# Tuning a minibinder against the chi subunit of DNA polymerase III

The target was the chi subunit of DNA polymerase III from Hahella, part of the bacterial replication machinery. The sequence used may represent a single domain.

Target sequence: MPKADFHLLSSGDIAQRDFYLCRLCEKIYRLGHRIYILCKDSKELEHLDDLLYSFRPESFIPHSIEPEPPSSDIPVFLCTRLPETISTEVVINLTEAPPDKADRVIELVTGDPGARAKSRKVYKLYKQLGFELQTYNIESA

Starting minibinder, 80 residues: GEESEEEEIDKVLAKSFGISAEEIAESKEEERLKRAVSRDFLEEFDKILEEEGGTFSSRLDYYKARHALMEKFLKEARSQ

This is the structural model for those sequences.
Amino acid sequence: MPKADFHLLSSGDIAQRDFYLCRLCEKIYRLGHRIYILCKDSKELEHLDDLLYSFRPESFIPHSIEPEPPSSDIPVFLCTRLPETISTEVVINLTEAPPDKADRVIELVTGDPGARAKSRKVYKLYKQLGFELQTYNIESA
Amino acid sequence: GEESEEEEIDKVLAKSFGISAEEIAESKEEERLKRAVSRDFLEEFDKILEEEGGTFSSRLDYYKARHALMEKFLKEARSQ
Repeated sequence: MPKADFHLLSSGDIAQRDFYLCRLCEKIYRLGHRIYILCKDSKELEHLDDLLYSFRPESFIPHSIEPEPPSSDIPVFLCTRLPETISTEVVINLTEAPPDKADRVIELVTGDPGARAKSRKVYKLYKQLGFELQTYNIESA
Repeated sequence: GEESEEEEIDKVLAKSFGISAEEIAESKEEERLKRAVSRDFLEEFDKILEEEGGTFSSRLDYYKARHALMEKFLKEARSQ
């Protein structure tokens, strides 16, 4: 059964969401999971590509960007469209709709009312698609 | 701050991914060691990068070189 985890952030600041994403990716990657970061557009992809490299100098998250596919040595992949063949457990979704394929999706919801309202609509879509849903209130971000 | 954010993420991932307290403790110890060796690691990696002409032929080669050097530092730190 596929899972969708909603991380409800306290801040409405996209920069704080992006930092949270980098820390989250580092911890999931170190647990041995492959991650697809599904970006809303190429501008966001380019920004996060730079941020994953630079957010913590002593730490690094091996990652690639489309069209270069992920590999066994590079477990994090940034894209604007999921590859045809996806073998990952985790998709971090930064788009406004459920991805068309994934075993586990993580939704990051900023604390502003607009983002919260959009997230409630997406939550209902996941429920209709038969996803198991969990919500986490994140106070530090 | 940053320490409380790290702890909150650890708790969330323990629940969502079903990871043990031991796995969390091992990850925290590795993070601590990385911070402890970070200055020496970055100085040494800068030298390697300079010897490569400021860039590697691919991202994979870059990450392999960086990973290999960090593992060397961590292995030495653990043996003490």

The site included a target helix carrying the nonpolar L24, I28 and L31 among the positively charged R23, K27 and R30. It extended to the target's C-terminal stretch, Y136 to S140, and to a patch around target Y53, P57, E58 and F60. Binder helix 1 lay against the target helix and the C-terminal stretch, helix 2 ran past target R30 toward the patch, and helix 3 covered much of that patch.

All structures and binding outcomes here were computed predictions, and none was measured experimentally. Each trial was compared with the baseline, the best design up to that point. Replacements, and any residues not labelled as the target's, belong to the binder.

## Trial 1: A25E and S27T

Making A25E and S27T in helix 2 left the score essentially unchanged. Position 25 had no lasting contact with the target as either residue. S27 had formed a backbone hydrogen bond with target R30, whereas threonine only grazed target R30 and L31. Losing that bond carried no evident net cost in this pair, and the starting design remained the baseline.

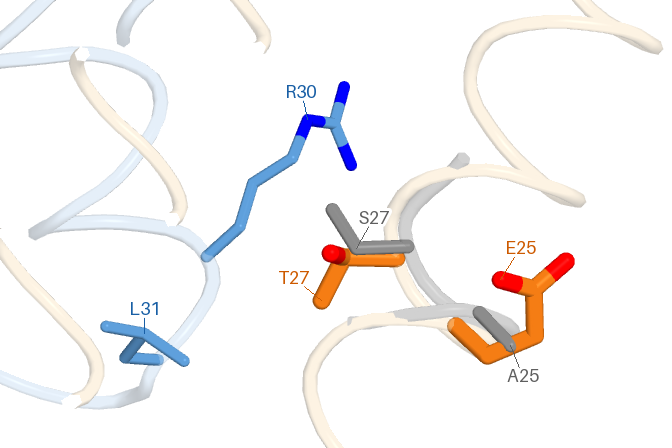
S27T and A25E are shown with target R30 and L31, with old side chains in gray, new ones in orange and target residues in blue. Dashes in these pictures mark polar contacts in a single prediction; the description keeps to bonds found in a majority of the models.

## Trial 2: K64R

K64R, in helix 3, was expected neither to help nor to hurt. Lysine had scarcely reached target D73, while arginine formed a salt bridge with it, and nearby packing shifted. Salt bridges compete with solvation by water, which may explain why this one brought no clear benefit. The replacement was not kept.

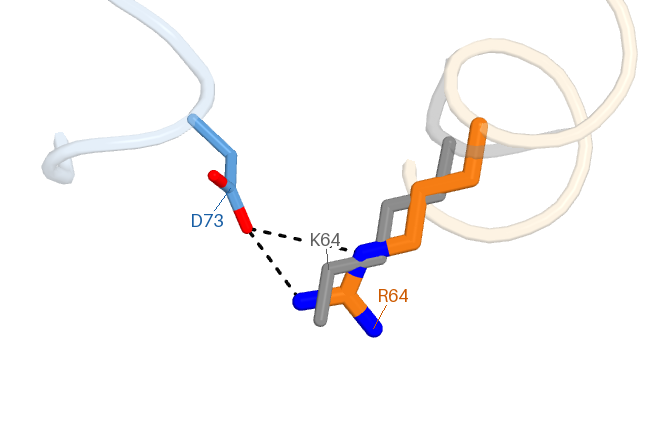
K64R is shown with target D73.

## Trial 3: F17L

With F17L in helix 1, the design was inferior by the score. Phenylalanine had nestled against target I28, H33, V90 and R104. The smaller leucine retained target I28 and H33 but lost the others, suggesting that the ring's size and shape mattered beyond simple hydrophobicity. A new hydrogen bond from S16 to target D5 did not compensate, and F17 stayed.

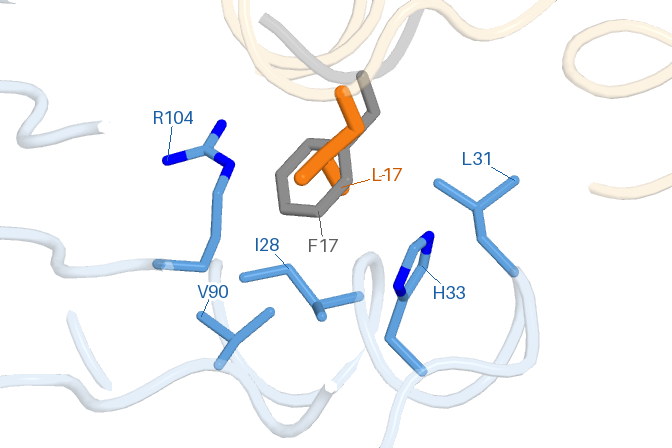
F17L is shown among target I28, L31, H33, V90 and R104.

## Trial 4: E8H and E30W

Together, E8H in helix 1 and E30W in helix 2 were expected to hurt. E8 had hydrogen-bonded to the backbone of target E139 and S140 and to that serine's side chain. Histidine stayed against target I138 but bonded to the backbone of target N137 instead.

Tryptophan lay against target E26 and R30, giving up the salt bridge that E30 had made with the arginine. Either lost glutamate could have been responsible, and neither replacement was kept.

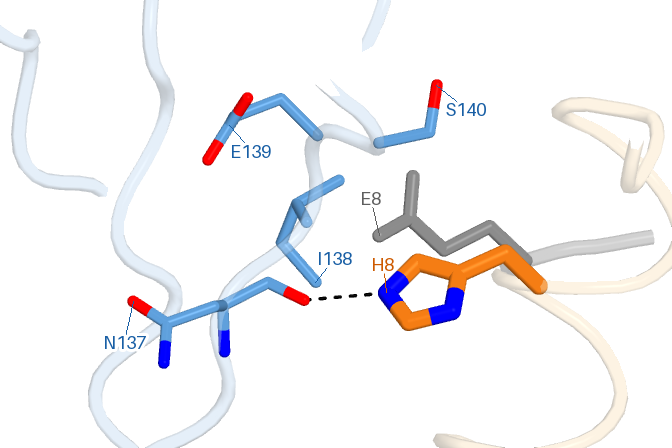
E8H is shown beside target N137, I138, E139 and S140.

## Trial 5: E8N and V12Q

The helix 1 pair E8N and V12Q was far inferior by the score and was discarded. In the baseline, E8 had held the target's C-terminal stretch through hydrogen bonds, and V12 had rested on target Y136. The variant could not be placed reliably on the target, so its contacts offered no explanation. Shortening and neutralizing position 8 while making position 12 polar may have loosened this part of the interface.

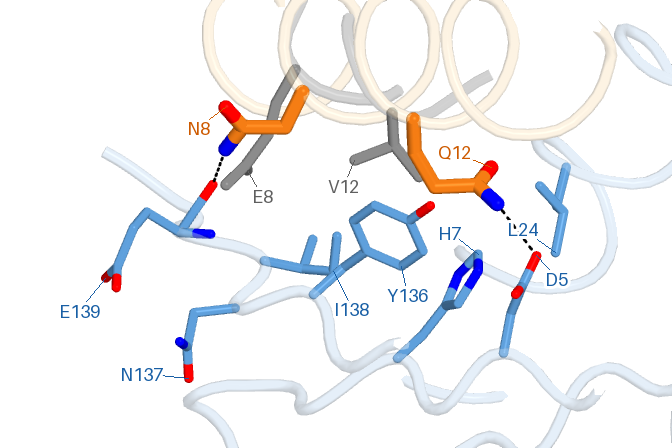
E8N and V12Q are shown with target D5, H7, L24 and Y136 through E139.

## Trial 6: E31T

With E31T in helix 2, the design was superior by the score. Glutamate had formed a salt bridge with target K27, while threonine hydrogen-bonded to target R30. S27 also gained a hydrogen bond to that arginine, and I9 came into contact with target L24.

Target K27 already had acidic partners in the binder's E6 and D10, so E31 may have been dispensable, with a short polar side chain allowing a better fit. E31T entered the baseline.

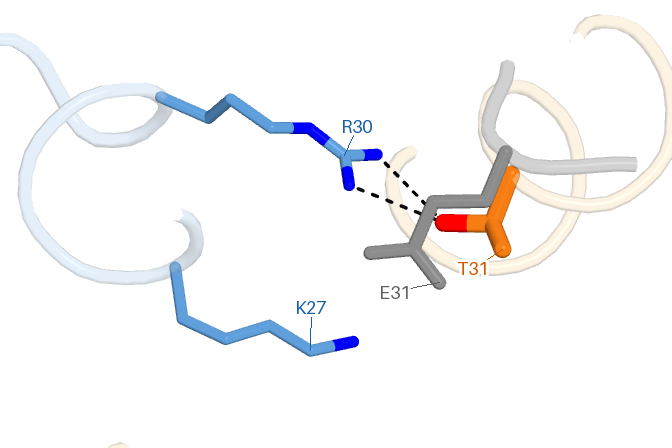
E31T is shown with target K27 and R30.

## Trial 7: S38R and Y62E

Together, S38R in helix 2 and Y62E in helix 3 were expected to help. Serine had simply touched target E58, whereas the long, positive arginine formed a salt bridge with it and also lay against target P57. At position 62, glutamate preserved both the packing and the hydrogen bonding that tyrosine had offered target Y53.

The new charge pair was a plausible contributor, but neither replacement was tested alone. Both joined E31T in the baseline.

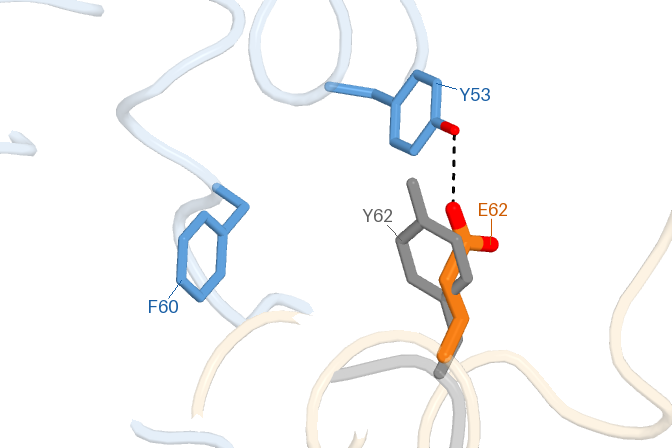
Y62E is shown with target Y53 and F60.

## Trial 8: I9L and K11E

Combining I9L and K11E in helix 1 gave a design inferior by the score. Position 11 did not engage the target in either form, and leucine met the same target residues as isoleucine: Y20, R23, L24 and K27. Nearby, however, E5 lost its packing against target Y20 and R23 and its salt bridge to the latter, while E8 approached the like-charged target E139. The cost could not be divided between the replacements, and both were dropped.

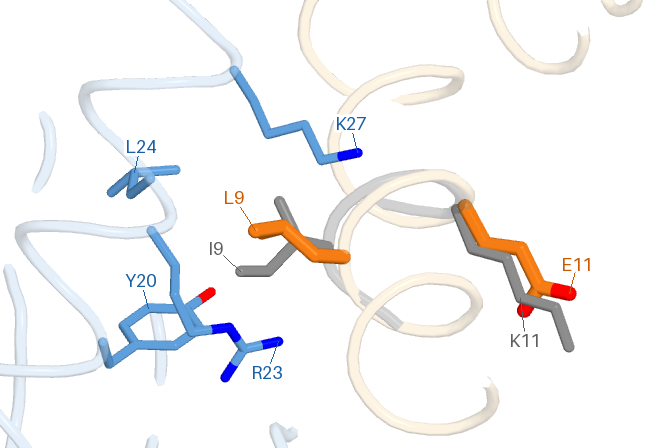
I9L and K11E are shown with target Y20, R23, L24 and K27.

## Trial 9: M70Y

M70Y, in helix 3, was expected to hurt severely. The flexible methionine had fitted against target E58 and F60, but tyrosine only brushed the glutamate. Farther away, S27 and T31 lost their hydrogen bonds to target R30. The rigid ring may have fitted poorly enough to shift helix 2 as well, and M70 was retained.

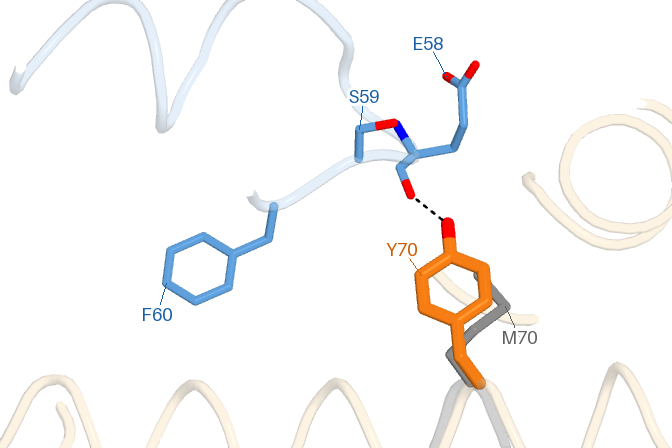
M70Y is shown beside target E58, S59 and F60.

## Trial 10: R66Y

By the score, R66Y in helix 3 was inferior to the baseline. Arginine had hydrogen-bonded to target Y53 and leaned on target F60. Tyrosine lost that bond, but touched target E58 and F60 and bonded to the backbone of target P57, S59 and F60. These richer contacts did not explain the result, though the lost charge or the link to target Y53 may have mattered. R66 stayed.

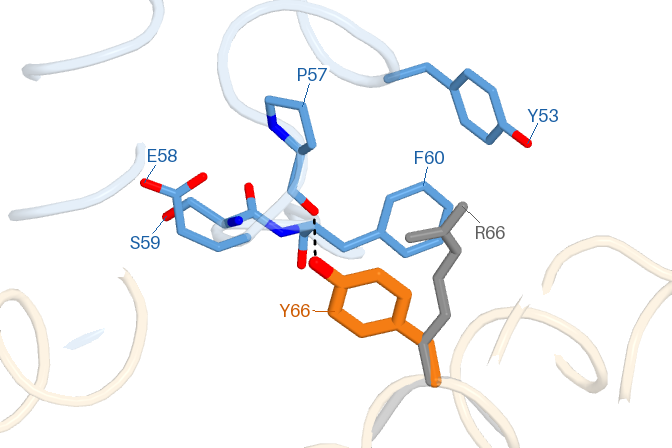
R66Y is shown with target Y53 and P57 through F60.

## Trial 11: I9L and F73L

Pairing I9L with F73L in helix 3 was expected to hurt. Neither residue at position 73 made a persistent target contact, so any effect there was probably indirect. L9 kept the neighbors of I9, but E5 again lost its packing and its salt bridge to target R23. That recurrence pointed toward I9L without isolating it, and the baseline stood.

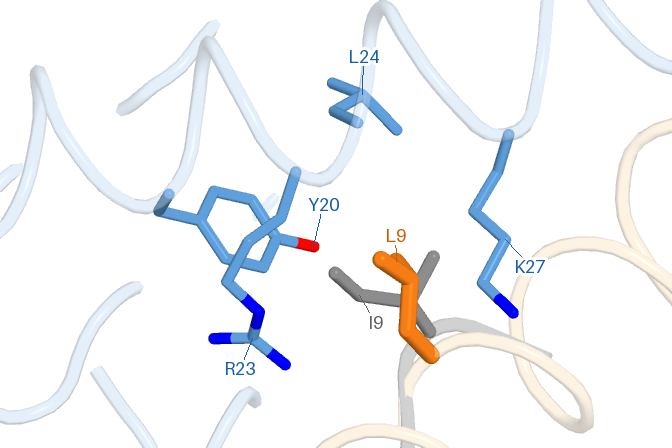
I9L is shown with target Y20, R23, L24 and K27.

## Trial 12: I9L

On its own, I9L was inferior by the score and was rejected. Leucine still reached target Y20, R23, L24 and K27, yet E5 once more exchanged its packing and salt bridge for a backbone hydrogen bond with target R23.

This showed that I9L alone was sufficient for the shift. Isoleucine branches nearer the backbone than its isomer leucine, and that shape probably seated helix 1 better. A replacement's main effect can thus appear a helical turn away.

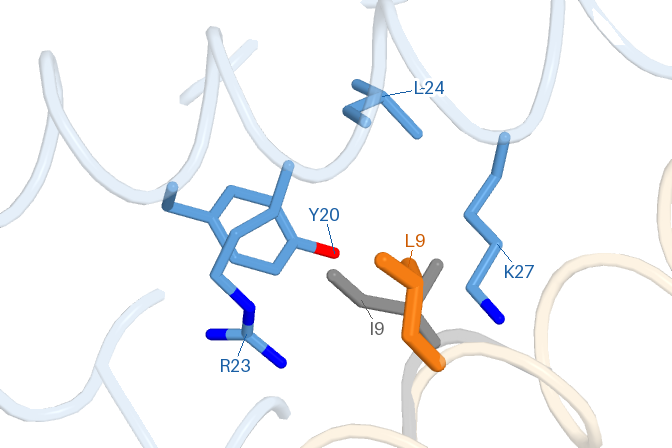
I9L is shown against target Y20, R23, L24 and K27.

## Trial 13: S27L and S79A

The design with S27L and S79A scored about level with the baseline. Leucine kept the backbone hydrogen bond to target R30 and traded serine's side-chain bond for packing against target R30 and L31. E5 and R38 lost some packing, while position 79, at the end of helix 3, had no stable target contact. Gains and losses may have balanced, and neither replacement was adopted.

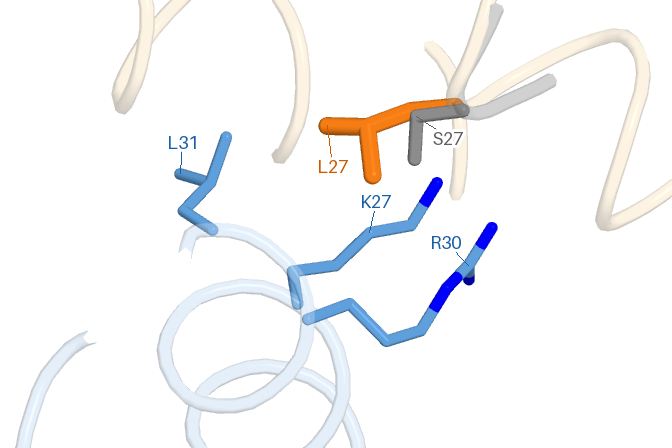
S27L is shown with target K27, R30 and L31.

## Trial 14: I9L and K34R

I9L combined with K34R in helix 2 was expected to hurt. Arginine added contact with target R30 and a hydrogen bond to the backbone of target E58, but like lysine it placed a positive charge near target R30. L9 kept its usual neighbors, with the familiar losses at E5. Whatever K34R contributed, it did not rescue I9L, and both were set aside.

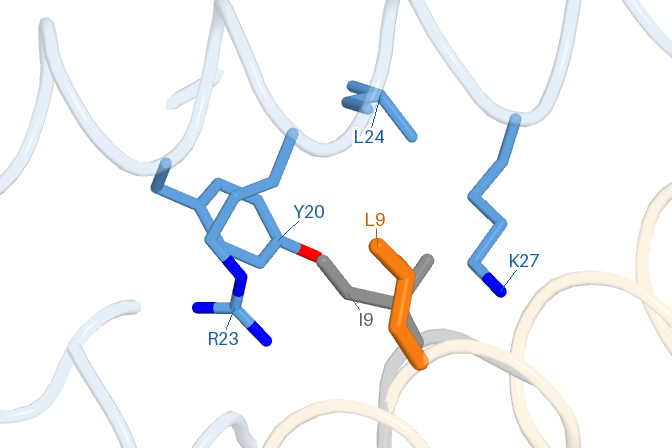
I9L is shown beside target Y20, R23, L24 and K27.

## Trial 15: L42F and E62Y

L42F in helix 2, together with the reversion E62Y, proved inferior by the score. Phenylalanine touched target P57 as leucine had, but R38 lost contact with that proline. Y62 kept the interactions with target Y53 and added target F60. The larger F42 may have crowded R38, or glutamate may have suited position 62 better. The trial could not distinguish these explanations, and the baseline was unchanged.

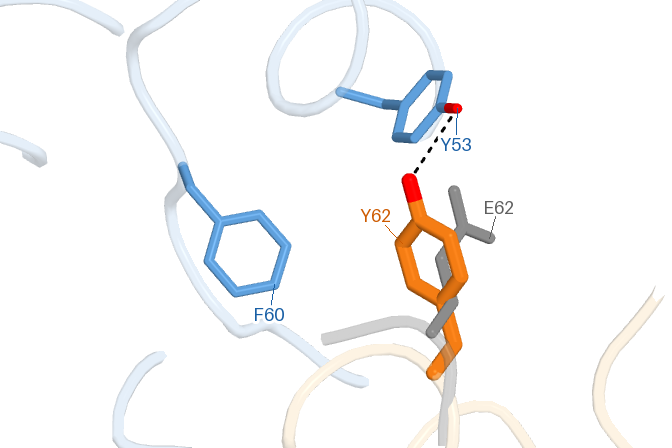
E62Y is shown with target Y53 and F60.

## Trial 16: H67E

H67E, in helix 3, made no appreciable difference to the score. Histidine had only skimmed target F60, and glutamate found no consistent partner. Lying at the margin of the interface probably let this position tolerate a negative charge. The replacement was not carried forward.

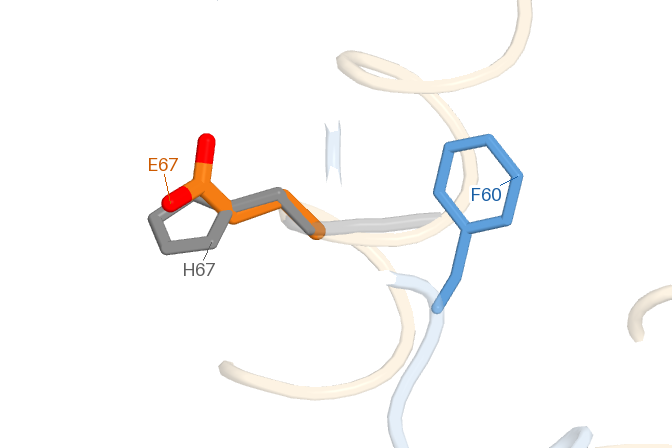
H67E is shown with target F60.

## Trial 17: L42S

The helix 2 replacement L42S was expected to hurt. Leucine had covered target P57, which serine hardly reached, and R38 also lost its contact there. A small polar side chain was probably a poor partner for the nonpolar proline ring, and serine also favors helices less than leucine does. L42 remained.

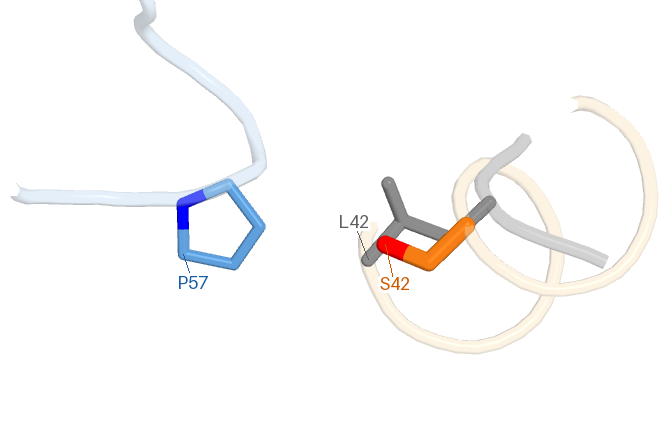
L42S is shown next to target P57.

## Trial 18: E5T and E8V

With E5T and E8V in helix 1, the design came out inferior by the score. Threonine stayed against target Y20 and R23 but lost the salt bridge to the latter and the contact with target S140. Valine still touched target I138, but its side chain could not hydrogen-bond to target E139 or S140. A new salt bridge from E6 to target R23 did not make up the difference. Either replacement may have been costly, and neither was kept.

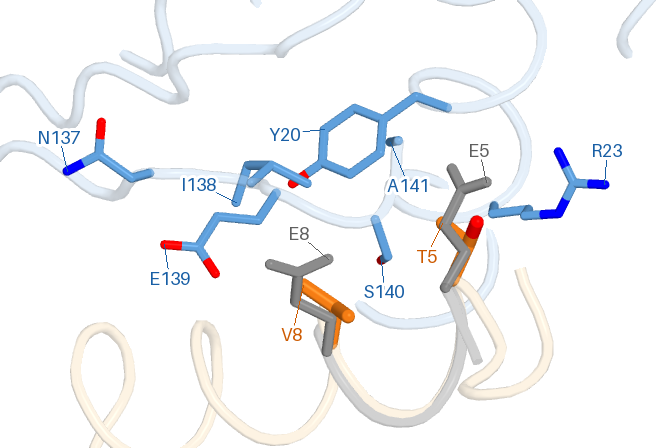
E5T and E8V are shown with target Y20, R23 and N137 through A141.

## The final design

The best design was the baseline established in trial 7, carrying E31T, S38R and Y62E. It was far superior to the starting design by the score, and its interface was predicted with confidence.

Final sequence: GEESEEEEIDKVLAKSFGISAEEIAESKEETRLKRAVRRDFLEEFDKILEEEGGTFSSRLDEYKARHALMEKFLKEARSQ

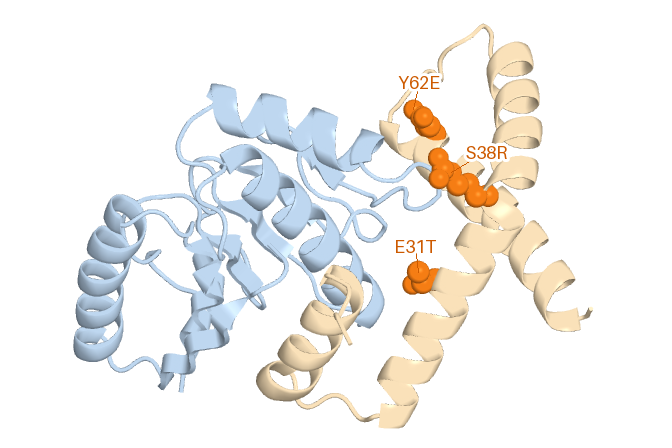
The whole final complex is shown with the target in pale blue, the binder in pale orange and the side chains that differ from the start as orange spheres.

## What this target wants from a binder

Along helix 1, the predictions favored specific nonpolar shapes: isoleucine at position 9 against the target helix, and phenylalanine at 17 reaching target V90 and R104. Leucine was inferior at both. Glutamates at 5 and 8 appeared to suit target R23 and the C-terminal stretch. Every variant lacking E8 scored worse, although each carried a second replacement.

In helix 2, the predictions favored threonine at 31, bonding to target R30, and leucine at 42, covering target P57. Arginine at 38, facing target E58, and glutamate at 62, facing target Y53, were favored as a pair. Helix 3 did better with arginine at 66 and flexible methionine at 70 beside target F60.

The predictions argued against tyrosine at 66 and especially at 70, and against shrinking position 42 to serine. The replacements tried at 25, 27, 64, 67 and 79 were tolerated without clear gain. Overall, they favored side chains whose shape and polarity fitted the local surface without disturbing neighboring interactions, since added contacts alone did not reliably improve predicted binding.